# Editing a helical minibinder against a clostridial thiol peroxidase

The target was a thiol peroxidase from an uncultured Clostridium species, possibly a single domain of it. The site lay mostly in loops, with hydrophobic side chains set among charged ones.

Target sequence: MRTTKMRGNEVHLVGDEIKLGDMFPNFKASVNVVEDMNLNDVNGVRIILAVPSVDTPICDMELKKVASEVASLDGVNLIGISKDLPFAQSRWCVDVENEDIHIVSDFKHANFAELTGTLILETGLLTRASFVLDKDGKVQFAEYLEEIGMEPSYDKIMKVAKSLM

Starting 81-residue minibinder: GMSVEEKIRRFREILQRIARAEDEEELMRLFEEAFEAHDELYEAREEIPEEEHFAATRAFTELMREFDPEFLKSFIEALRQ

Predicted complex (target, then binder):
């Protein structure tokens, strides 16, 4: 079974890893308790950031950093996803009126975790993982962190995304 | 104020009350208490062990999945005004 670490302790990832060259699965996630988003409704280059919870300082910083860079680009969309309830995600998104930034929840449909192999068995939350999709939805970058407290490879993520514009 | 351990215990107790509640008016009040208690955990997040954060998140999320989306919509509309 695939693994990652939580504060140095091994934990287990359920399902199969997304690989370079795969077509990213069309997942459905909650925008709020009643409205949903499907991946295939989001166009262009897409950066997908899976995080354990927006309530932690590390996840908050990660999402804001990438969102800031995406806001200056044309044709790049950010999708941040966690298992948090939509109301908790709204604490993070108080000021987001940018159509290129989507903070969504896998709390209800639970299909992102299943389709992407990001579920941590022990916590029931998502691991920290990053993906970049080209305009056709093909995976051009995929990273599952070896320790959930590590920062994503921001420079690589942004370099790949810009190369696909 | 309450210690971090007391905040976590209070939050868990509220979730248990929600799971047993049979009256809609009581559920609405308990959800408000749960959101307030969850906000308090968020405000103290740097003092809360990561595992407790994750357990609290999972417990709340799994409980809310058991409820009718239309009921939850009504509650959110009341909060948004």
């Amino acid at each position: 079974m695939r693994t990652t670490k939580m504060r140095g302790n091994e934990v287990h990832l359920v399902g199969d890893e997304i690989k370079l060259g795969d077509m990213f699965p069309n997942f459905k996630a909650s925008v709020n308790v009643v409205e949903d988003m499907n991946l295939n409704d989001v166009n262009g280059v897409r950066i997908i950031l899976a995080v354990p919870s927006v309530d932690t300082p590390i996840c908050d910083m990660e999402l804001k950093k990438v969102a800031s860079e995406v806001a200056s680009l044309d044709g790049v969309n950010l999708i941040g996803i966690s298992k948090d309830l939509p109301f908790a995600q709204s604490r993070w998104c108080v000021d987001v009126e940018n159509e290129d930034i989507h903070i969504v929840s896998d709390f209800k449909h639970a299909n992102f975790a299943e389709l992407t192999g990001t579920l941590i068995l022990e916590t029931g939350l998502l691991t920290r993982a990053s993906f970049v999709l080209d305009k056709d939805g093909k995976v051009q970058f995929a990273e599952y962190l070896e320790e959930i407290g590590m920062e994503p490879s921001y420079d690589k993520i942004m370099k790949v995304a810009k190369s696909l514009m | 104020g309450m210690s971090v351990e007391e905040k976590i215990r209070r939050f868990r107790e509220i979730l248990q009350r929600i799971a047993r509640a049979e009256d809609e008016e009581e559920l609405m009040r308990l959800f408000e208490e749960a959101f307030e208690a969850h906000d308090e955990l968020y405000e103290a997040r740097e003092e809360i062990p990561e595992e407790e954060h994750f357990a609290a998140t999972r417990a709340f999320t799994e409980l809310m999945r058991e409820f009718d989306p239309e009921f939850l919509k009504s509650f959110i509309e009341a909060l948004r005004q």

Initially, binder helix 2 faced target D55, F87 and R91, helix 3 ran from target M6 and R7 across to L85 and F107, and helix 4 met target V33 and V34. All structures and binding outcomes here were predicted by computer, not measured.

## T57V+R58H+M64A+I76V

Predicted affinity rose with T57V+R58H+M64A+I76V. Binder V57 settled against target D84, which threonine had only grazed, and H58 hydrogen-bonded to the target T123 backbone. Binder A64 still reached target L85, while V76 and F75 engaged target F87, although binder H38 lost its hydrogen bond to target R91. Closer packing may have helped, but no edit could be credited alone. All four were carried forward.

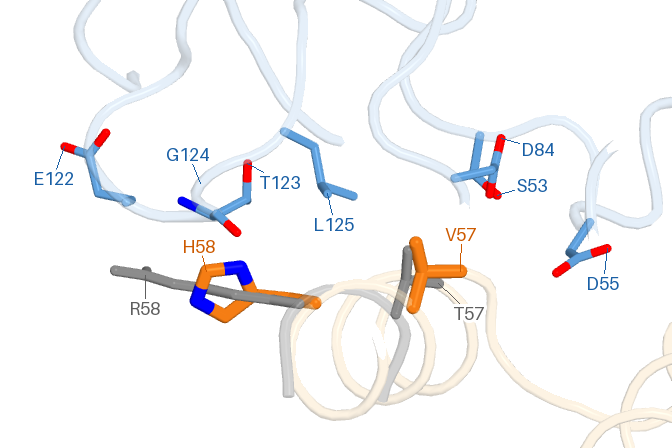
R58H and T57V near target D84, T123 and G124, with old side chains gray, new ones orange and target residues blue. Each close-up shows one of several predicted models, with close polar atoms joined by dashes; the text counts only contacts that most of the models share.

## E46M+E51L+F75L

Against this new best design, E46M+E51L+F75L was expected to reduce affinity sharply. Binder L51 traded a salt bridge with target R7 for contact with M6, and position 46 stayed marginal. Binder positions 75 and 60 both lost target F87, so uncovering that ring may have contributed.

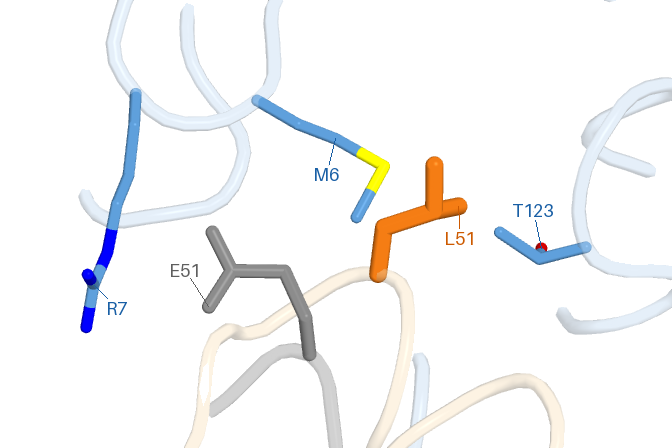
E51L beside target M6, R7 and T123.

## D39W+R45M+P69W

With D39W+R45M+P69W, predicted affinity fell steeply. Binder D39 had paired with target R91, R45 had rested on target P57, and P69 had skimmed the site. The mutant could not be placed reliably, leaving the lost charge pair and added bulk as possible causes.

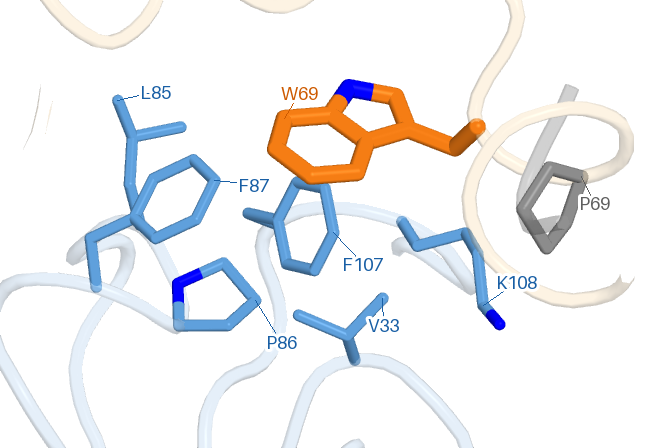
P69W near target V33, F107 and K108.

## V57A

V57A lowered predicted affinity. Valine had leaned on target D84, whereas alanine only brushed D84 and S53, probably being too short to fill the space.

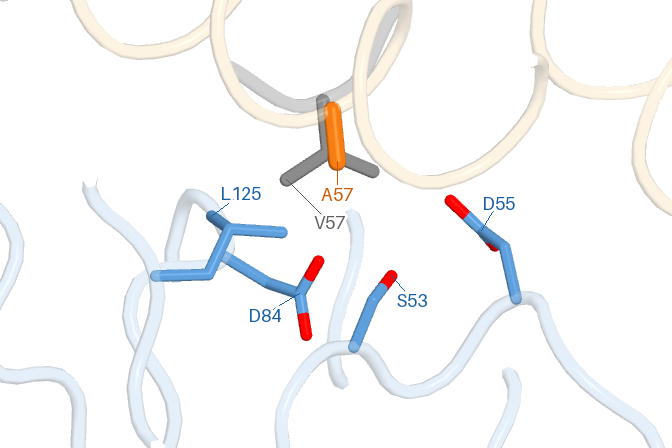
V57A among target S53, D55, D84 and L125.

## F60Q

F60Q was expected to reduce affinity greatly. Phenylalanine had contacted target L85 and F87, but glutamine kept only L85. A flexible, polar amide seemed a poor cover for this hydrophobic patch.

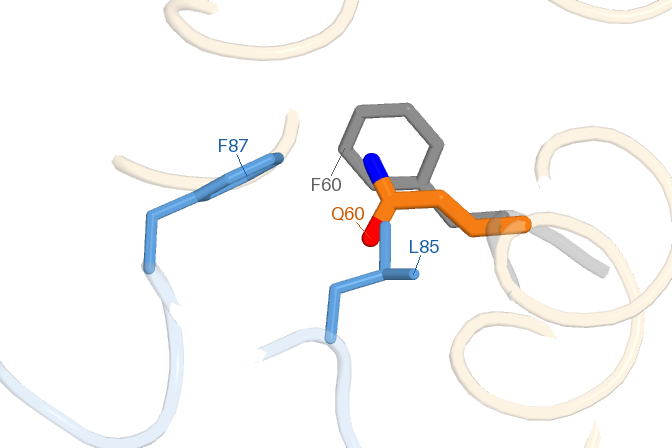
F60Q next to target L85 and F87.

## E50D+E51Y+F54I+L72Q

Predicted affinity plunged for E50D+E51Y+F54I+L72Q, and no dependable complex emerged. Binder F54 had nestled among target M6, P52, S53, T56, L125 and I148, making its lost ring a natural suspect. However, the edits also removed the charge facing target R7 and the leucine against target V33.

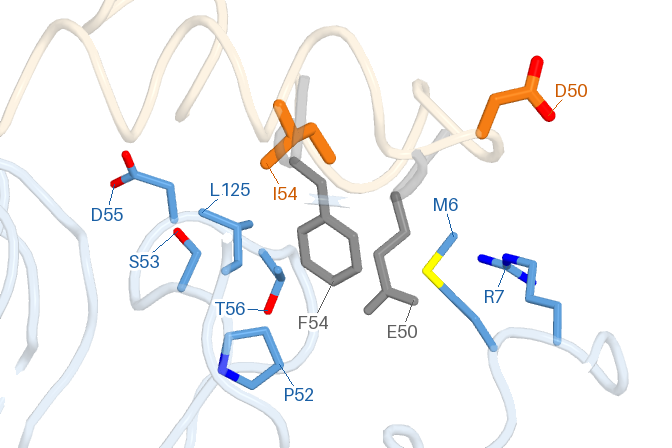
F54I and E50D, overlaid on the earlier design's pose, near target M6, R7, P52 and L125.

## R65W

On its own, R65W caused a large fall in predicted affinity. Arginine had lain against target F107 and hydrogen-bonded to the backbone of F107 and K108. The mutant's placement was uncertain, but a rigid indole probably could not reproduce that reach and bonding.

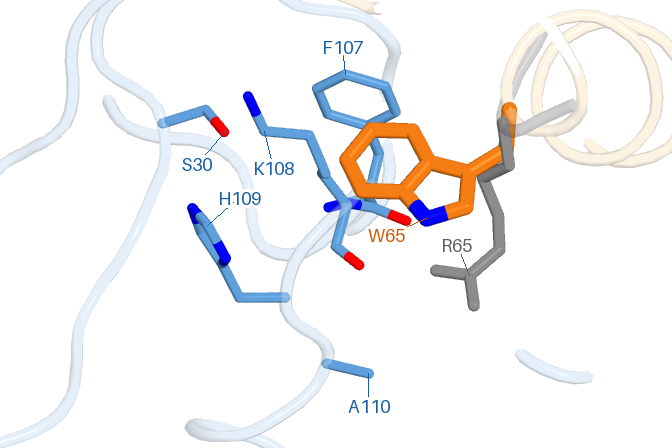
R65W, superimposed on the earlier design's pose, by target F107 and K108.

## Y42L+F60L+K73H

Y42L+F60L+K73H was expected to reduce affinity. Binder L42 kept target D55 but lost R91, and both L60 and F75 lost target F87. New contacts, including binder H73 with target V33, apparently did not make up for the missing aromatic surface.

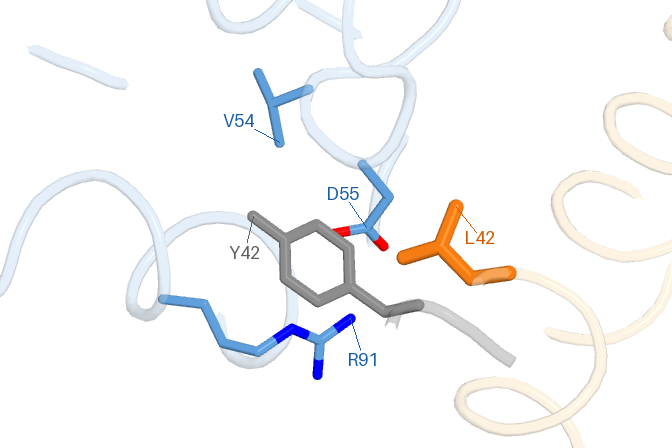
Y42L beside target V54, D55 and R91.

## F60W

F60W was expected to enhance affinity. Tryptophan kept both target partners, L85 and F87, and its broader ring plausibly covered them better. Binder T61 gained contact with target L85, while F54 slipped off target S53. The edit joined the best design so far.

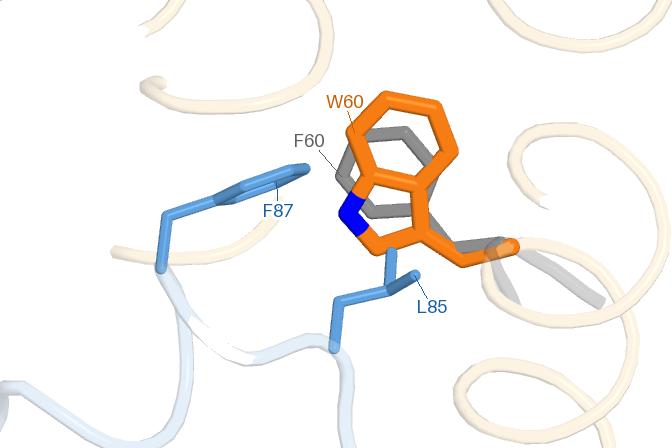
F60W next to target L85 and F87.

## T61V+K73E+S74R

Predicted affinity rose again with T61V+K73E+S74R. Binder V61 gave up threonine's hydrogen bond to the target K83 backbone, but added target D84 to its contacts with L85 and F107. Binder E73 stayed on target V34, and position 74 still had no stable partner. Elsewhere, binder H53 gained a hydrogen bond to target D55, and F54 regained target S53. The benefit could not be assigned to one edit, and all three were kept.

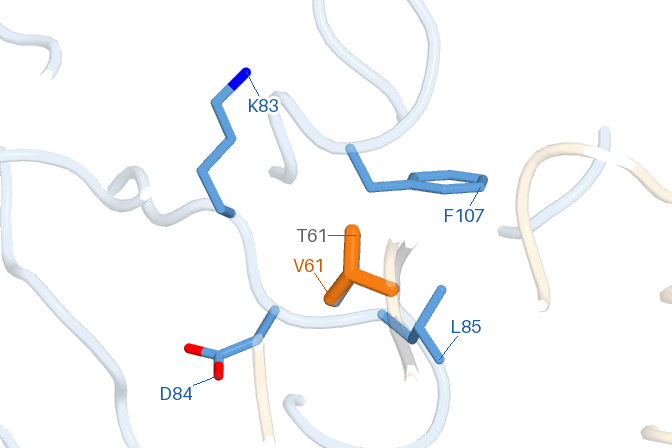
T61V among target K83, D84, L85 and F107.

## E70R

E70R left predicted affinity about level with the updated design and was not adopted. Neither side chain engaged the target consistently, and binder H58 lost its packing against target T123 without evident cost.

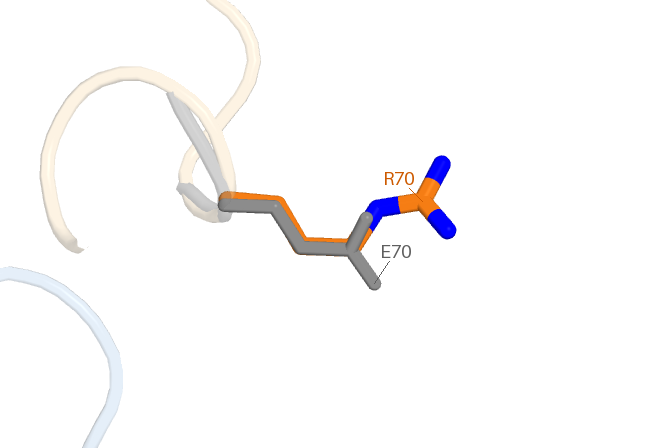
E70R, with no target residue close enough to draw.

## E33Q

Predicted affinity was also essentially unchanged by E33Q, which was not retained. This binder position lay off the interface, though H58 again lost packing with target T123.

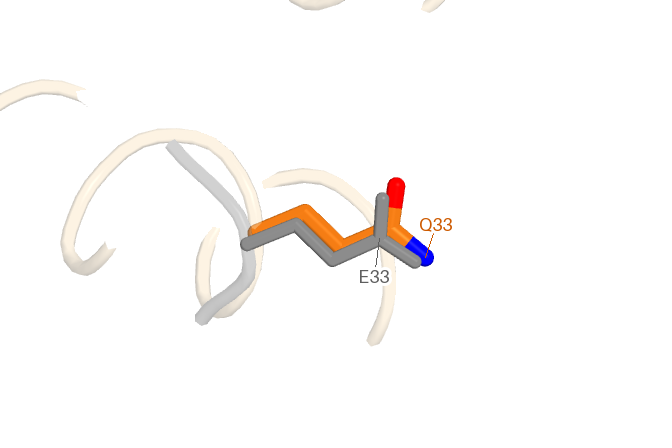
E33Q, with no target residue within drawing range.

## F35L+Y42W+R65K+F75M

F35L+Y42W+R65K+F75M sharply lowered predicted affinity. Binder L35 and W42 kept their partners, but K65 lost the backbone hydrogen bonds to target F107 and K108, and M75 left target F87. The bond from binder H53 to target D55 also disappeared. These losses seemingly outweighed a new contact between binder F31 and target F87.

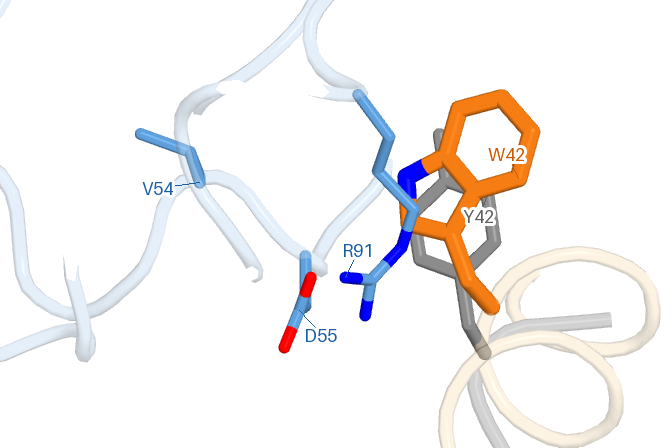
Y42W beside target V54, D55 and R91.

## E46H+E51D+F54Y+V57N

For E46H+E51D+F54Y+V57N, predicted affinity fell. Binder H46 and Y54 preserved the existing contacts, and position 51, by then resting on target M6, switched to a salt bridge with target R7. Binder N57 hydrogen-bonded to target S53 and D55, which valine had only skimmed, while H53 lost its bond to D55. The new bonds may not have repaid the cost of stripping water from polar groups.

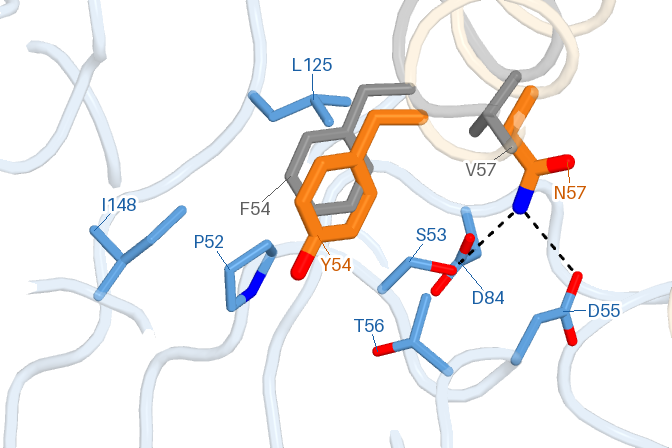
F54Y and V57N near target P52, S53, D55 and L125.

## H38R+Y42H+E46L+V57Y

H38R+Y42H+E46L+V57Y was expected to reduce affinity severely, and gave no trustworthy binding mode. Binder H38 and Y42 had engaged target D55, with V57 close by and E46 on target P57. Crowding around D55 was conceivable, but there were no reliable contacts to confirm it.

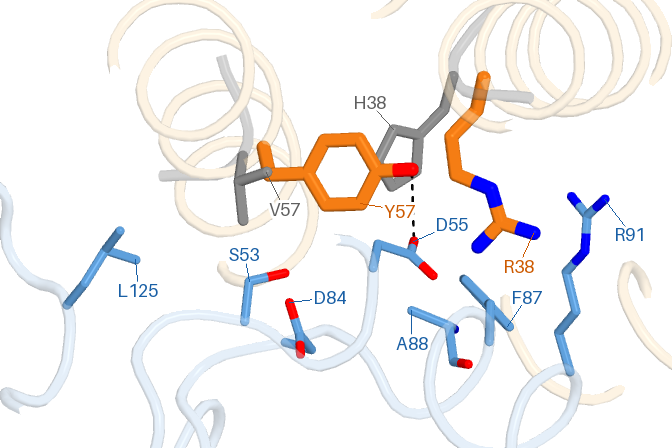
V57Y and H38R near target D55, D84, F87 and R91.

## E73R

With E73R, predicted affinity held steady, and the glutamate stayed. Both side chains lay against target V34, suggesting that this contact was indifferent to the sign of the charge.

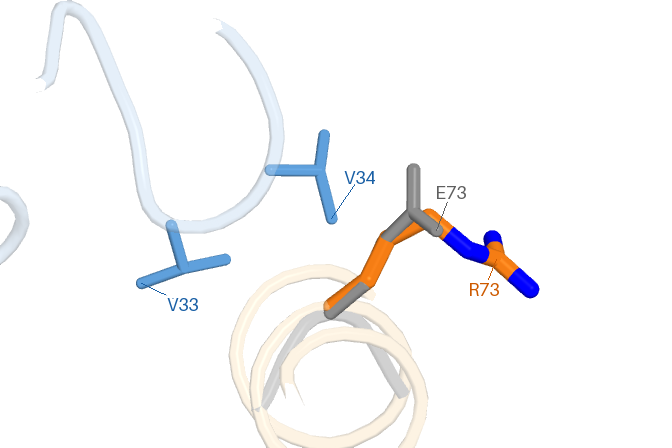
E73R beside target V33 and V34.

## E51Q+A64P+R65K

Predicted affinity dropped steeply with E51Q+A64P+R65K, whose position on the target was unresolved. The original residues had contacted target M6, L85 and F107, respectively. Proline may have distorted binder helix 3, just where the arginine's hydrogen-bonding group was also removed.

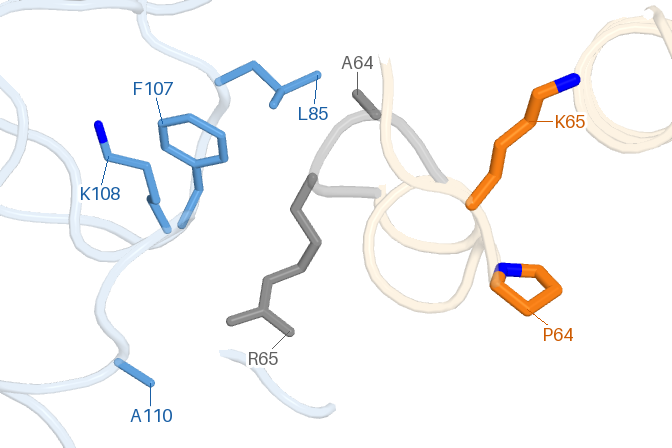
R65K and A64P, overlaid on the earlier design's pose, near target L85, F107 and K108.

## H53Y

H53Y was expected to reduce affinity greatly. Tyrosine preserved the packing and hydrogen bond with target D55, so local contacts did not explain the result. Binder E51 lost target M6 and V61 lost target D84, while E50 paired with target R7, hinting that the larger ring shifted the helix.

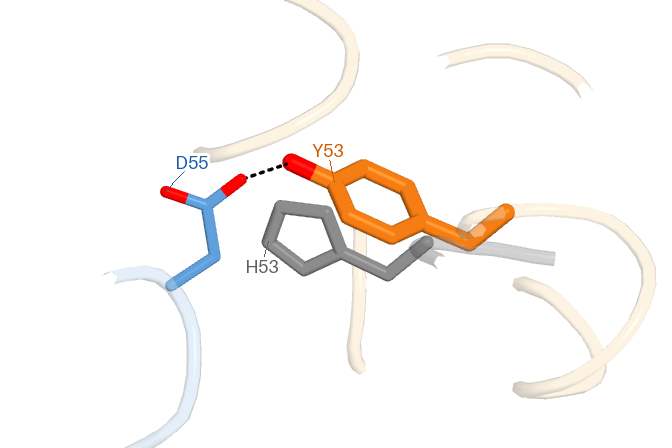
H53Y next to target D55.

## The final design and what the target wants

The overall best design carried T57V+R58H+F60W+T61V+M64A+K73E+S74R+I76V. Its interface was modelled confidently, and its predicted affinity was far above that of the start.

Final sequence: GMSVEEKIRRFREILQRIARAEDEEELMRLFEEAFEAHDELYEAREEIPEEEHFAAVHAWVELAREFDPEFLERFVEALRQ

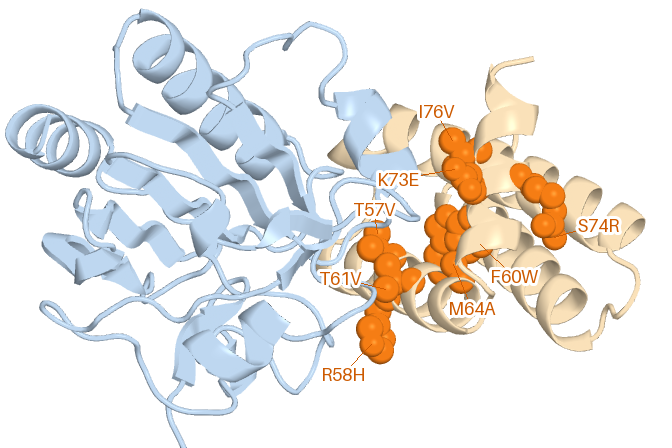
The final complex, with the target pale blue, the binder pale orange and side chains that differ from the start as orange spheres.

The predictions favored a large aromatic at binder position 60 over target L85 and F87, arginine at 65 against the target F107 and K108 backbone, histidine at 53 by target D55, and valine at 57 near target D84. Single edits supported each preference, with tryptophan the best residue tried at 60.

Less directly, combined edits supported binder F54 in its largely hydrophobic pocket, a compact V61 against target L85, F75 on target F87, and D39 and Y42 by target R91. Charge changes at binder positions 33, 70 and 73 made little difference. The predictions argued against shrinking the aromatics at binder positions 60 and 75, putting bulkier rings at 53 or 65 and, more tentatively, introducing lysine at 65 or proline into helix 3.